The target is a lysozyme family protein from Eubacteriales bacteria, and the sequence used here may represent a single domain of it.

Target sequence: MYYQPVVQKYAEQNGIPEYTDVLLAIMQVESGGKLTDIMQSSGSAGLPNDSLEEESSIRQGCTYFAHLLSKGKSLDCDLDCIIQAYNYGSGFLDYAAKFNGVYSTELAEKFAEKQSGGNTIQYDNPMAVQENGGWRYAYGNMFYARLVKQYLIE

Starting minibinder, 64 residues: QENDDEEEIEFDEAEIKQLEKIIAELKKELAASEDEGERSQIIHELEKVIFILDAVEKELAALQ

The site is mostly helical. Binder helix 1 lies against target S56, R59 and Q60, while helix 2 runs past target Y64, H67 and Y88 and reaches a loop carrying Y139. All structures and outcomes come from comparing computed models, and none is measured. Each variant is built on the running best, initially the starting design.

The A14R variant is predicted to be a stronger binder than the starting design. In helix 1, A14 has no consistent partner, whereas the long, positively charged arginine reaches target E53 and forms a salt bridge, a likely source of the gain. A14R is carried forward.

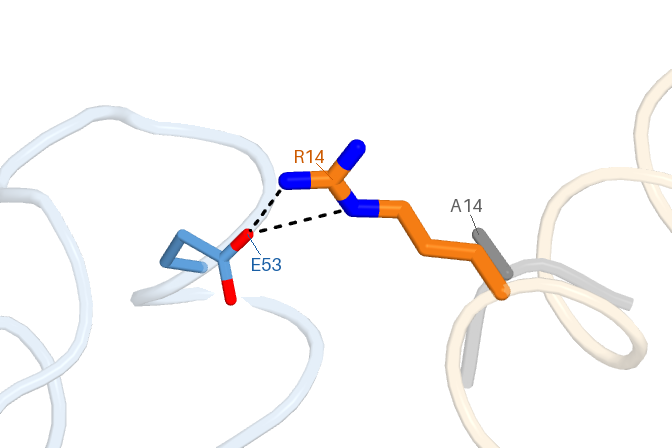
A14R beside target E53, with the old side chain in gray, the new one in orange and target residues in blue. Only one of the repeated predictions is pictured each time, with dashes for its possible hydrogen bonds; the text goes by what most predictions agree on, which may be fewer bonds.

Combining F11V with E47R probably impairs binding severely, according to the model. In helix 1, F11 rests against target E55, S56 and R59, while E47 in helix 2 has no lasting contact. The variant cannot be placed reliably on the target, so its contacts are unknown. Loss of the aromatic ring is a plausible cause, but E47R may contribute.

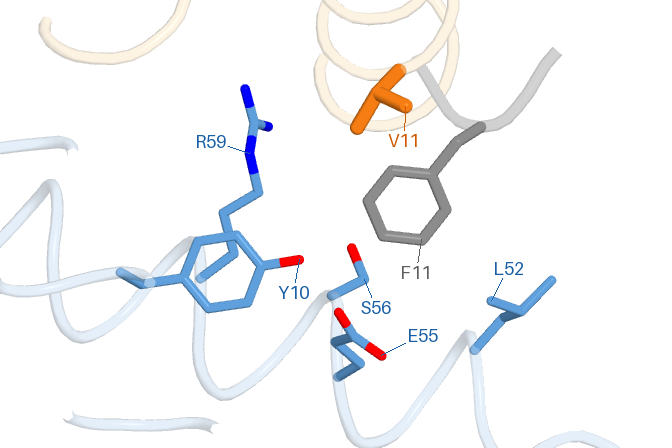
F11V with target Y10, L52, E55, S56 and R59.

Following S40V and E45N in helix 2, the complex shows greatly impaired predicted binding. Valine touches target Y139 just as serine does, and position 45 has no regular partner in either form. The salt bridge from binder R14 to target E53 disappears, but the local contacts do not explain the loss.

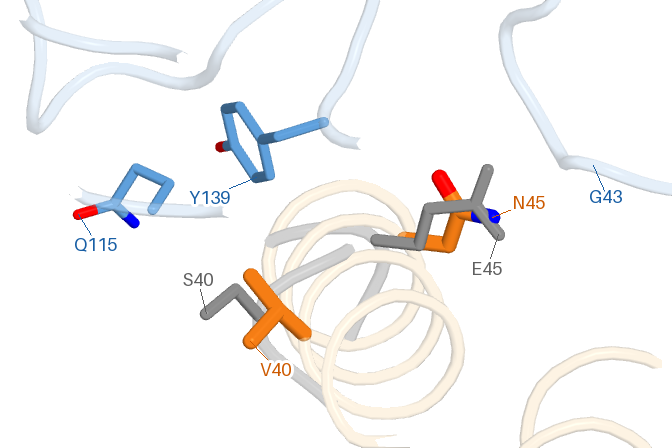
S40V and E45N with target G43, Q115 and Y139.

Predicted affinity for the S40Y variant goes down sharply. The tyrosine lies against target Q115 instead of Y139, and binder R14 again loses its salt bridge. The space beside Y139 may be too small for an aromatic ring.

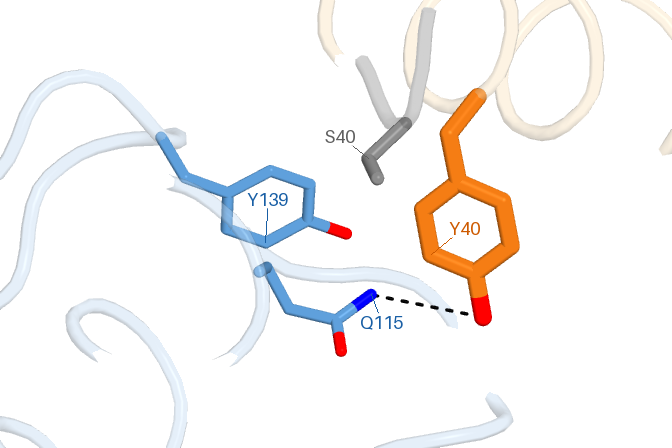
S40Y with target Q115 and Y139.

The variant carrying F11V and Q18V in helix 1 is expected to be a much weaker binder than the running best. V11 only grazes target S56 and R59, and neither residue at position 18 makes a stable contact. Binder F51 gains target Y64, but the R14 bridge is lost. Valine seems too short to stand in for phenylalanine, although its effect is not isolated.

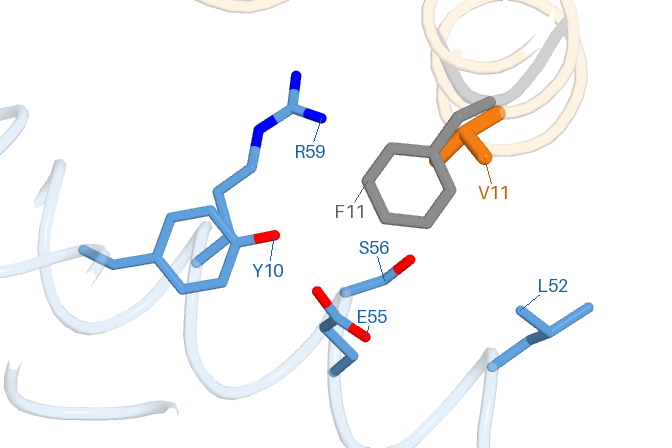
F11V with target Y10, L52, E55, S56 and R59.

Together, F11I and R14K are predicted to impair binding. Isoleucine gives up the ring's packing against target E55, S56 and R59, and lysine does not maintain the bridge to E53. Preserving hydrophobicity and charge is apparently not enough when shape and reach change, though either replacement could be responsible.

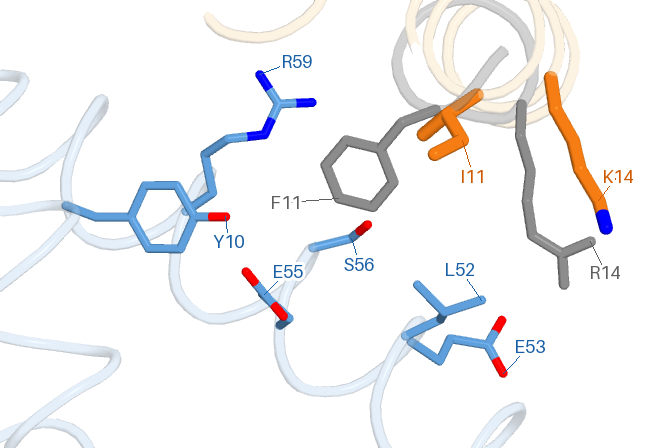
F11I and R14K with target Y10, L52, E53, E55, S56 and R59.

Following E15S, the modelled complex shows much poorer binding. This helix 1 glutamate hydrogen-bonds to target S56 and Q60, packs against S56 and pairs with R59. Serine retains only the hydrogen bond to S56. New packing of binder R14 on target L52, and of binder L19 on target Q60, seems unable to make up for that polar network.

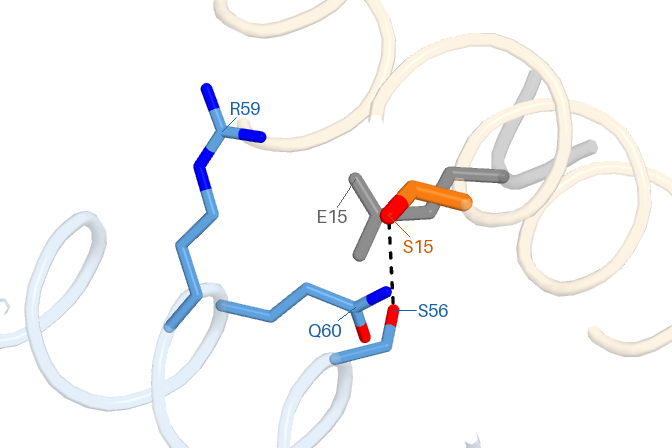
E15S with target S56, R59 and Q60.

Computed affinity for the G37T variant falls steeply. In helix 2, G37 brushes target Q115, S116, A138 and Y139. Threonine settles against A138, and binder R14 loses its bridge. Glycine, having no side chain, may permit a close approach that a branched residue obstructs.

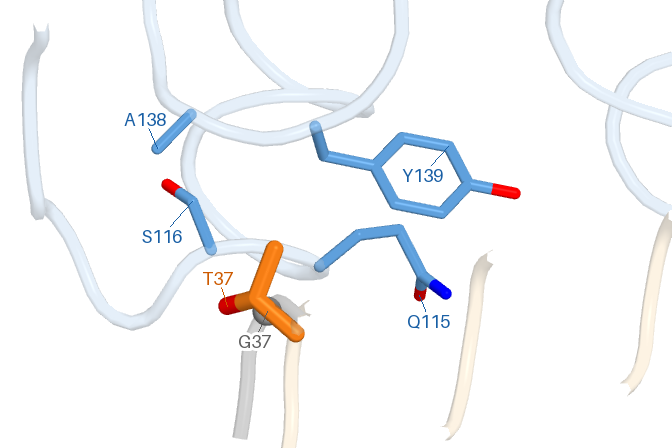
G37T with target Q115, S116, A138 and Y139.

The K48H and F51H variant is modelled as a far weaker binder than the running best. In helix 2, K48 lies against target Y64 and F51 against H67. With both replaced, the binder sits differently: H48 meets target M27, E30 and Y86, hydrogen-bonding to the last, while H51 bonds to the backbone of Y86 and N87. These contacts belong to another arrangement, and apparently do not compensate for the original one.

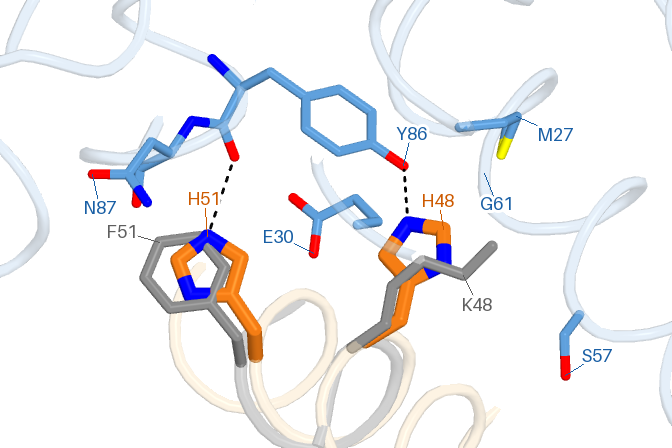
K48H and F51H, with the old binder superimposed on the new pose, among target M27, E30, S57, G61, Y86 and N87.

L19G is expected to impair binding. In helix 1, L19 only skims target Q60. Glycine loses that contact, and the bridge from binder R14 also goes. Because glycine favors helices much less than leucine does, the cost may lie in the binder's own stability.

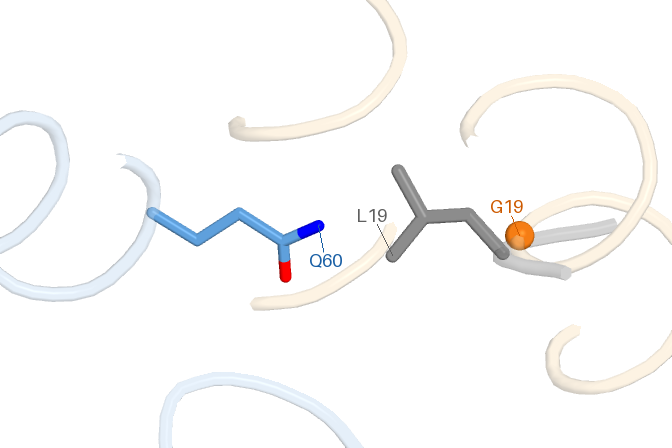
L19G with target Q60.

After E15D, the complex shows greatly reduced binding in the model. Aspartate keeps the salt bridge to target R59 and the hydrogen bond to Q60, but loses S56. The binder shifts: its Q18 and L19 engage Q60, while its F11, S40 and H44 part from target S56, Y139 and G89, respectively. Together with E15S, this suggests that length matters here as well as charge.

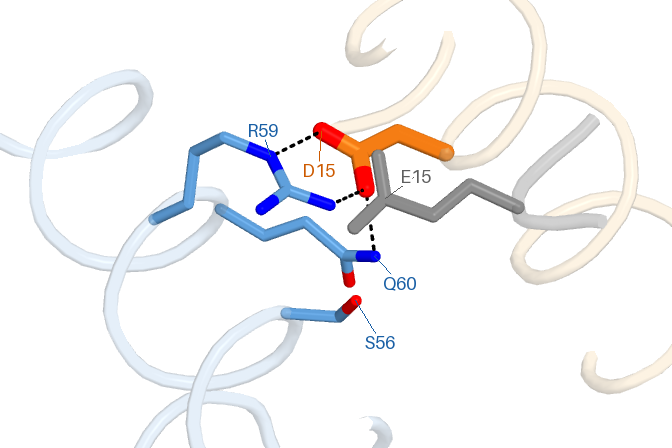
E15D with target S56, R59 and Q60.

Predicted affinity for the S40A variant goes up. Alanine keeps the contact with target Y139, and binder R14 gains packing against target L52. Small, nonpolar and favorable to helices, alanine may suit the neighboring ring without the bulk of valine or tyrosine. S40A joins A14R in the running best.

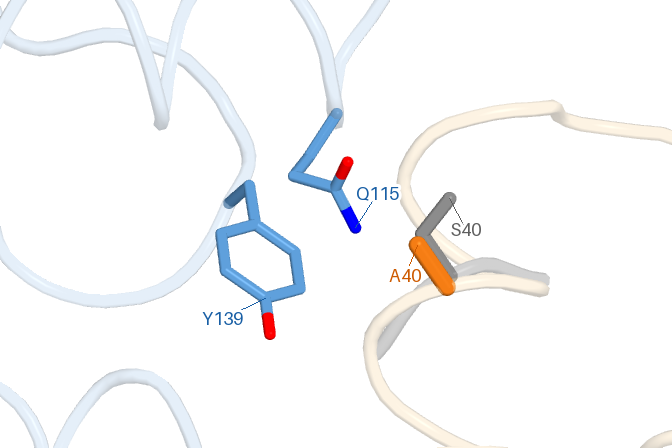
S40A with target Q115 and Y139.

The I52L and D54S variant is a stronger predicted binder than the running best. In helix 2, I52 touches target Q60 and Y64, and leucine extends this to M39 and T63. Binder F51 also gains T63 and Y64, and binder E15 packs against Q60. Position 54 has no consistent partner before or after. Broader packing is an attractive explanation, but the replacements are not separated here, and both are kept.

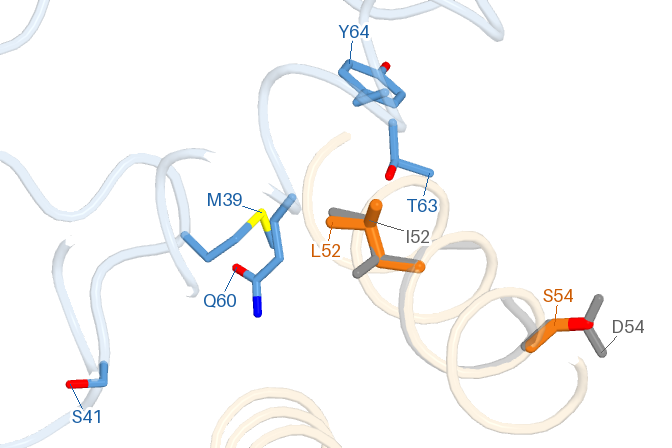
I52L and D54S with target M39, S41, Q60, T63 and Y64.

G37L is predicted to impair binding severely. In place of glycine's light contacts, leucine presses against target S116 and the binder moves. Its A40 leaves target Y139, and its Q41 loses a hydrogen bond to the backbone of target G140. As with threonine, added bulk appears to be poorly accommodated.

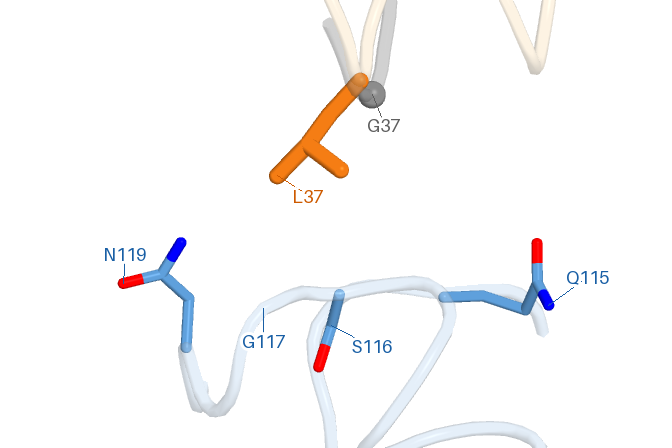
G37L, with the old binder superimposed on the new pose, beside target Q115, S116, G117 and N119.

Following K21Q, the complex shows essentially unchanged predicted binding. Neither side chain at this helix 1 position holds a contact with the target, which fits a neutral result, although binder R14 slips off target L52. The running best keeps K21.

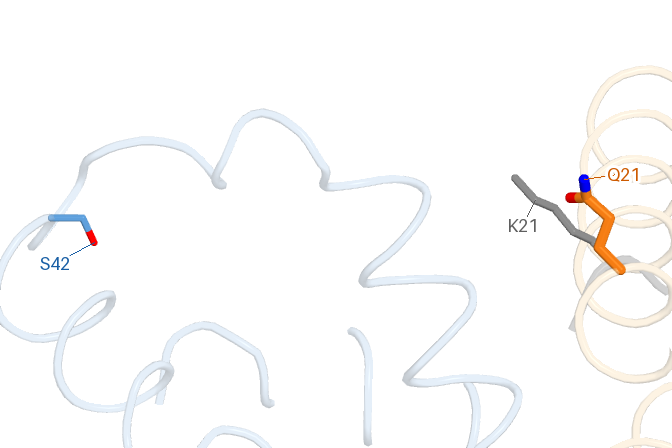
K21Q with target S42.

Computed affinity for the E36V and E59D variant rises. The replacements lie toward opposite ends of helix 2. E36 only brushes target K114, Q115, S116 and G117, whereas valine sits against S116. Binder D59 preserves the salt bridge to target R59 with a shorter side chain. Firmer packing or a less flexible ion pair could each help, and both replacements are carried forward.

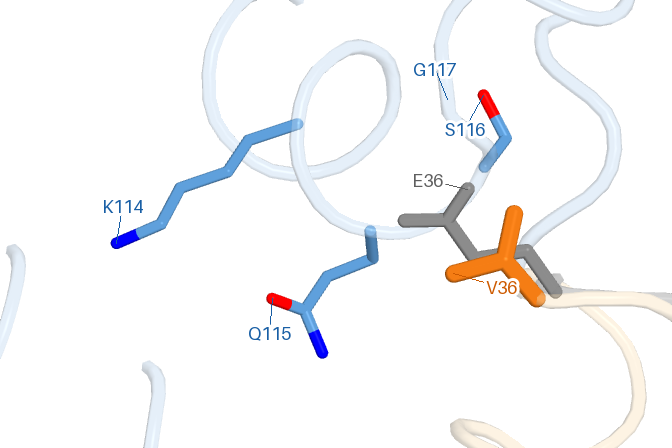
E36V with target K114, Q115, S116 and G117.

The G37T and K48I variant is predicted to bind far more weakly than the running best. I48 preserves the contact with target Y64. T37 now leans on target S116, while binder V36, A40 and F51 lose S116, Y139 and Y64, respectively. The earlier result for G37T alone suggests that threonine could account for this, leaving the effect of K48I uncertain.

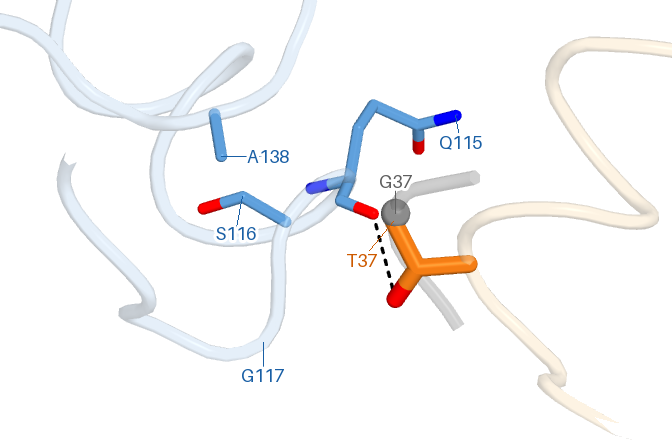
G37T with target Q115, S116, G117 and A138.

D12N with L52I probably makes little difference to modelled binding. In helix 1, asparagine trades a salt bridge with target R59 for a hydrogen bond, while I52 keeps target Q60 and Y64 but loses T63. Other contacts rearrange: target Y64, for example, gains binder H44 and loses F51. Gains and losses may cancel, which cautions against crediting leucine alone for the earlier improvement. Neither replacement is kept.

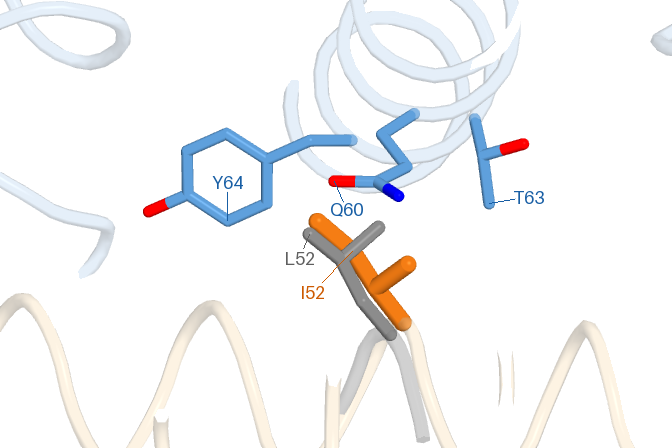
L52I with target Q60, T63 and Y64.

Following V49N, the complex shows about the same predicted binding. Neither residue at this helix 2 position engages the target consistently, and binder E15 loses its hydrogen bond to target Q60 without evident cost. V49 is retained.

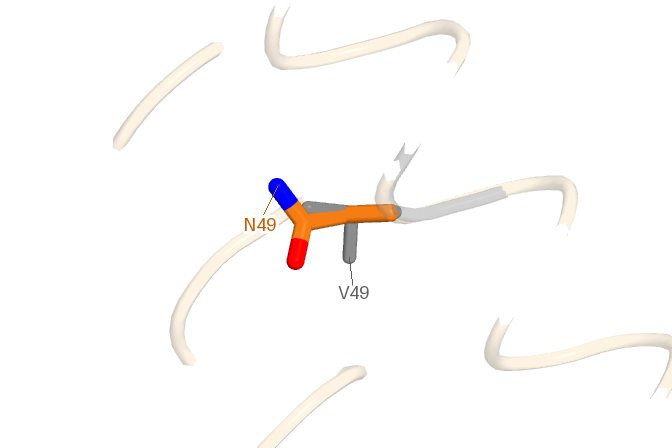
V49N, with no target residue near enough to be drawn.

The best design overall carries A14R, E36V, S40A, I52L, D54S and E59D. It is predicted to bind far better than the starting design, and its interface is modelled with confidence.

Final sequence: QENDDEEEIEFDEREIKQLEKIIAELKKELAASEDVGERAQIIHELEKVIFLLSAVEKDLAALQ

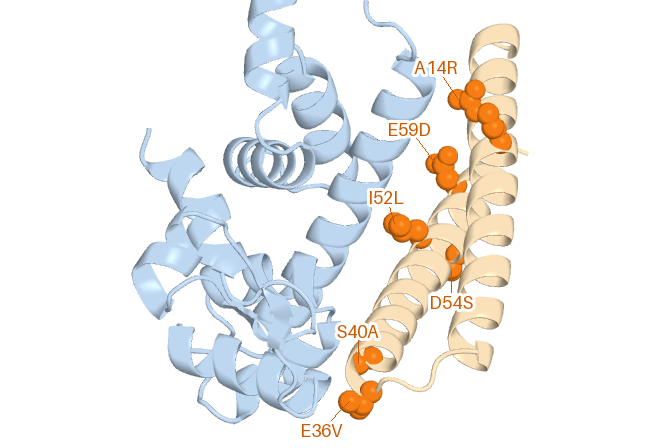
The final complex, with the target in pale blue, the binder in pale orange and side chains that differ from the start as orange spheres.

On binder helix 1, the predictions favor an aromatic F11 lying across target E55, S56 and R59, and a full-length glutamate at 15 linking S56, R59 and Q60. Arginine is favored at 14, where it first bridges to target E53 but packs against target L52 in the final model. Acidic residues at binder positions 12 and 59 also pair with target R59, although the charge at 12 may be dispensable.

On helix 2, they favor keeping H44 against target N87, Y88 and G89, and covering the patch around target T63, Y64 and H67 with K48, an aromatic F51 and an aliphatic residue at 52. Near target S116 and Y139, the preferred combination is V36, a glycine at 37, a small alanine at 40 and Q41. The changes to avoid, by these predictions, are added bulk at 37 or 40, a shorter side chain at 15, glycine at 19, paired histidines at 48 and 51 and, probably, smaller branched residues at 11.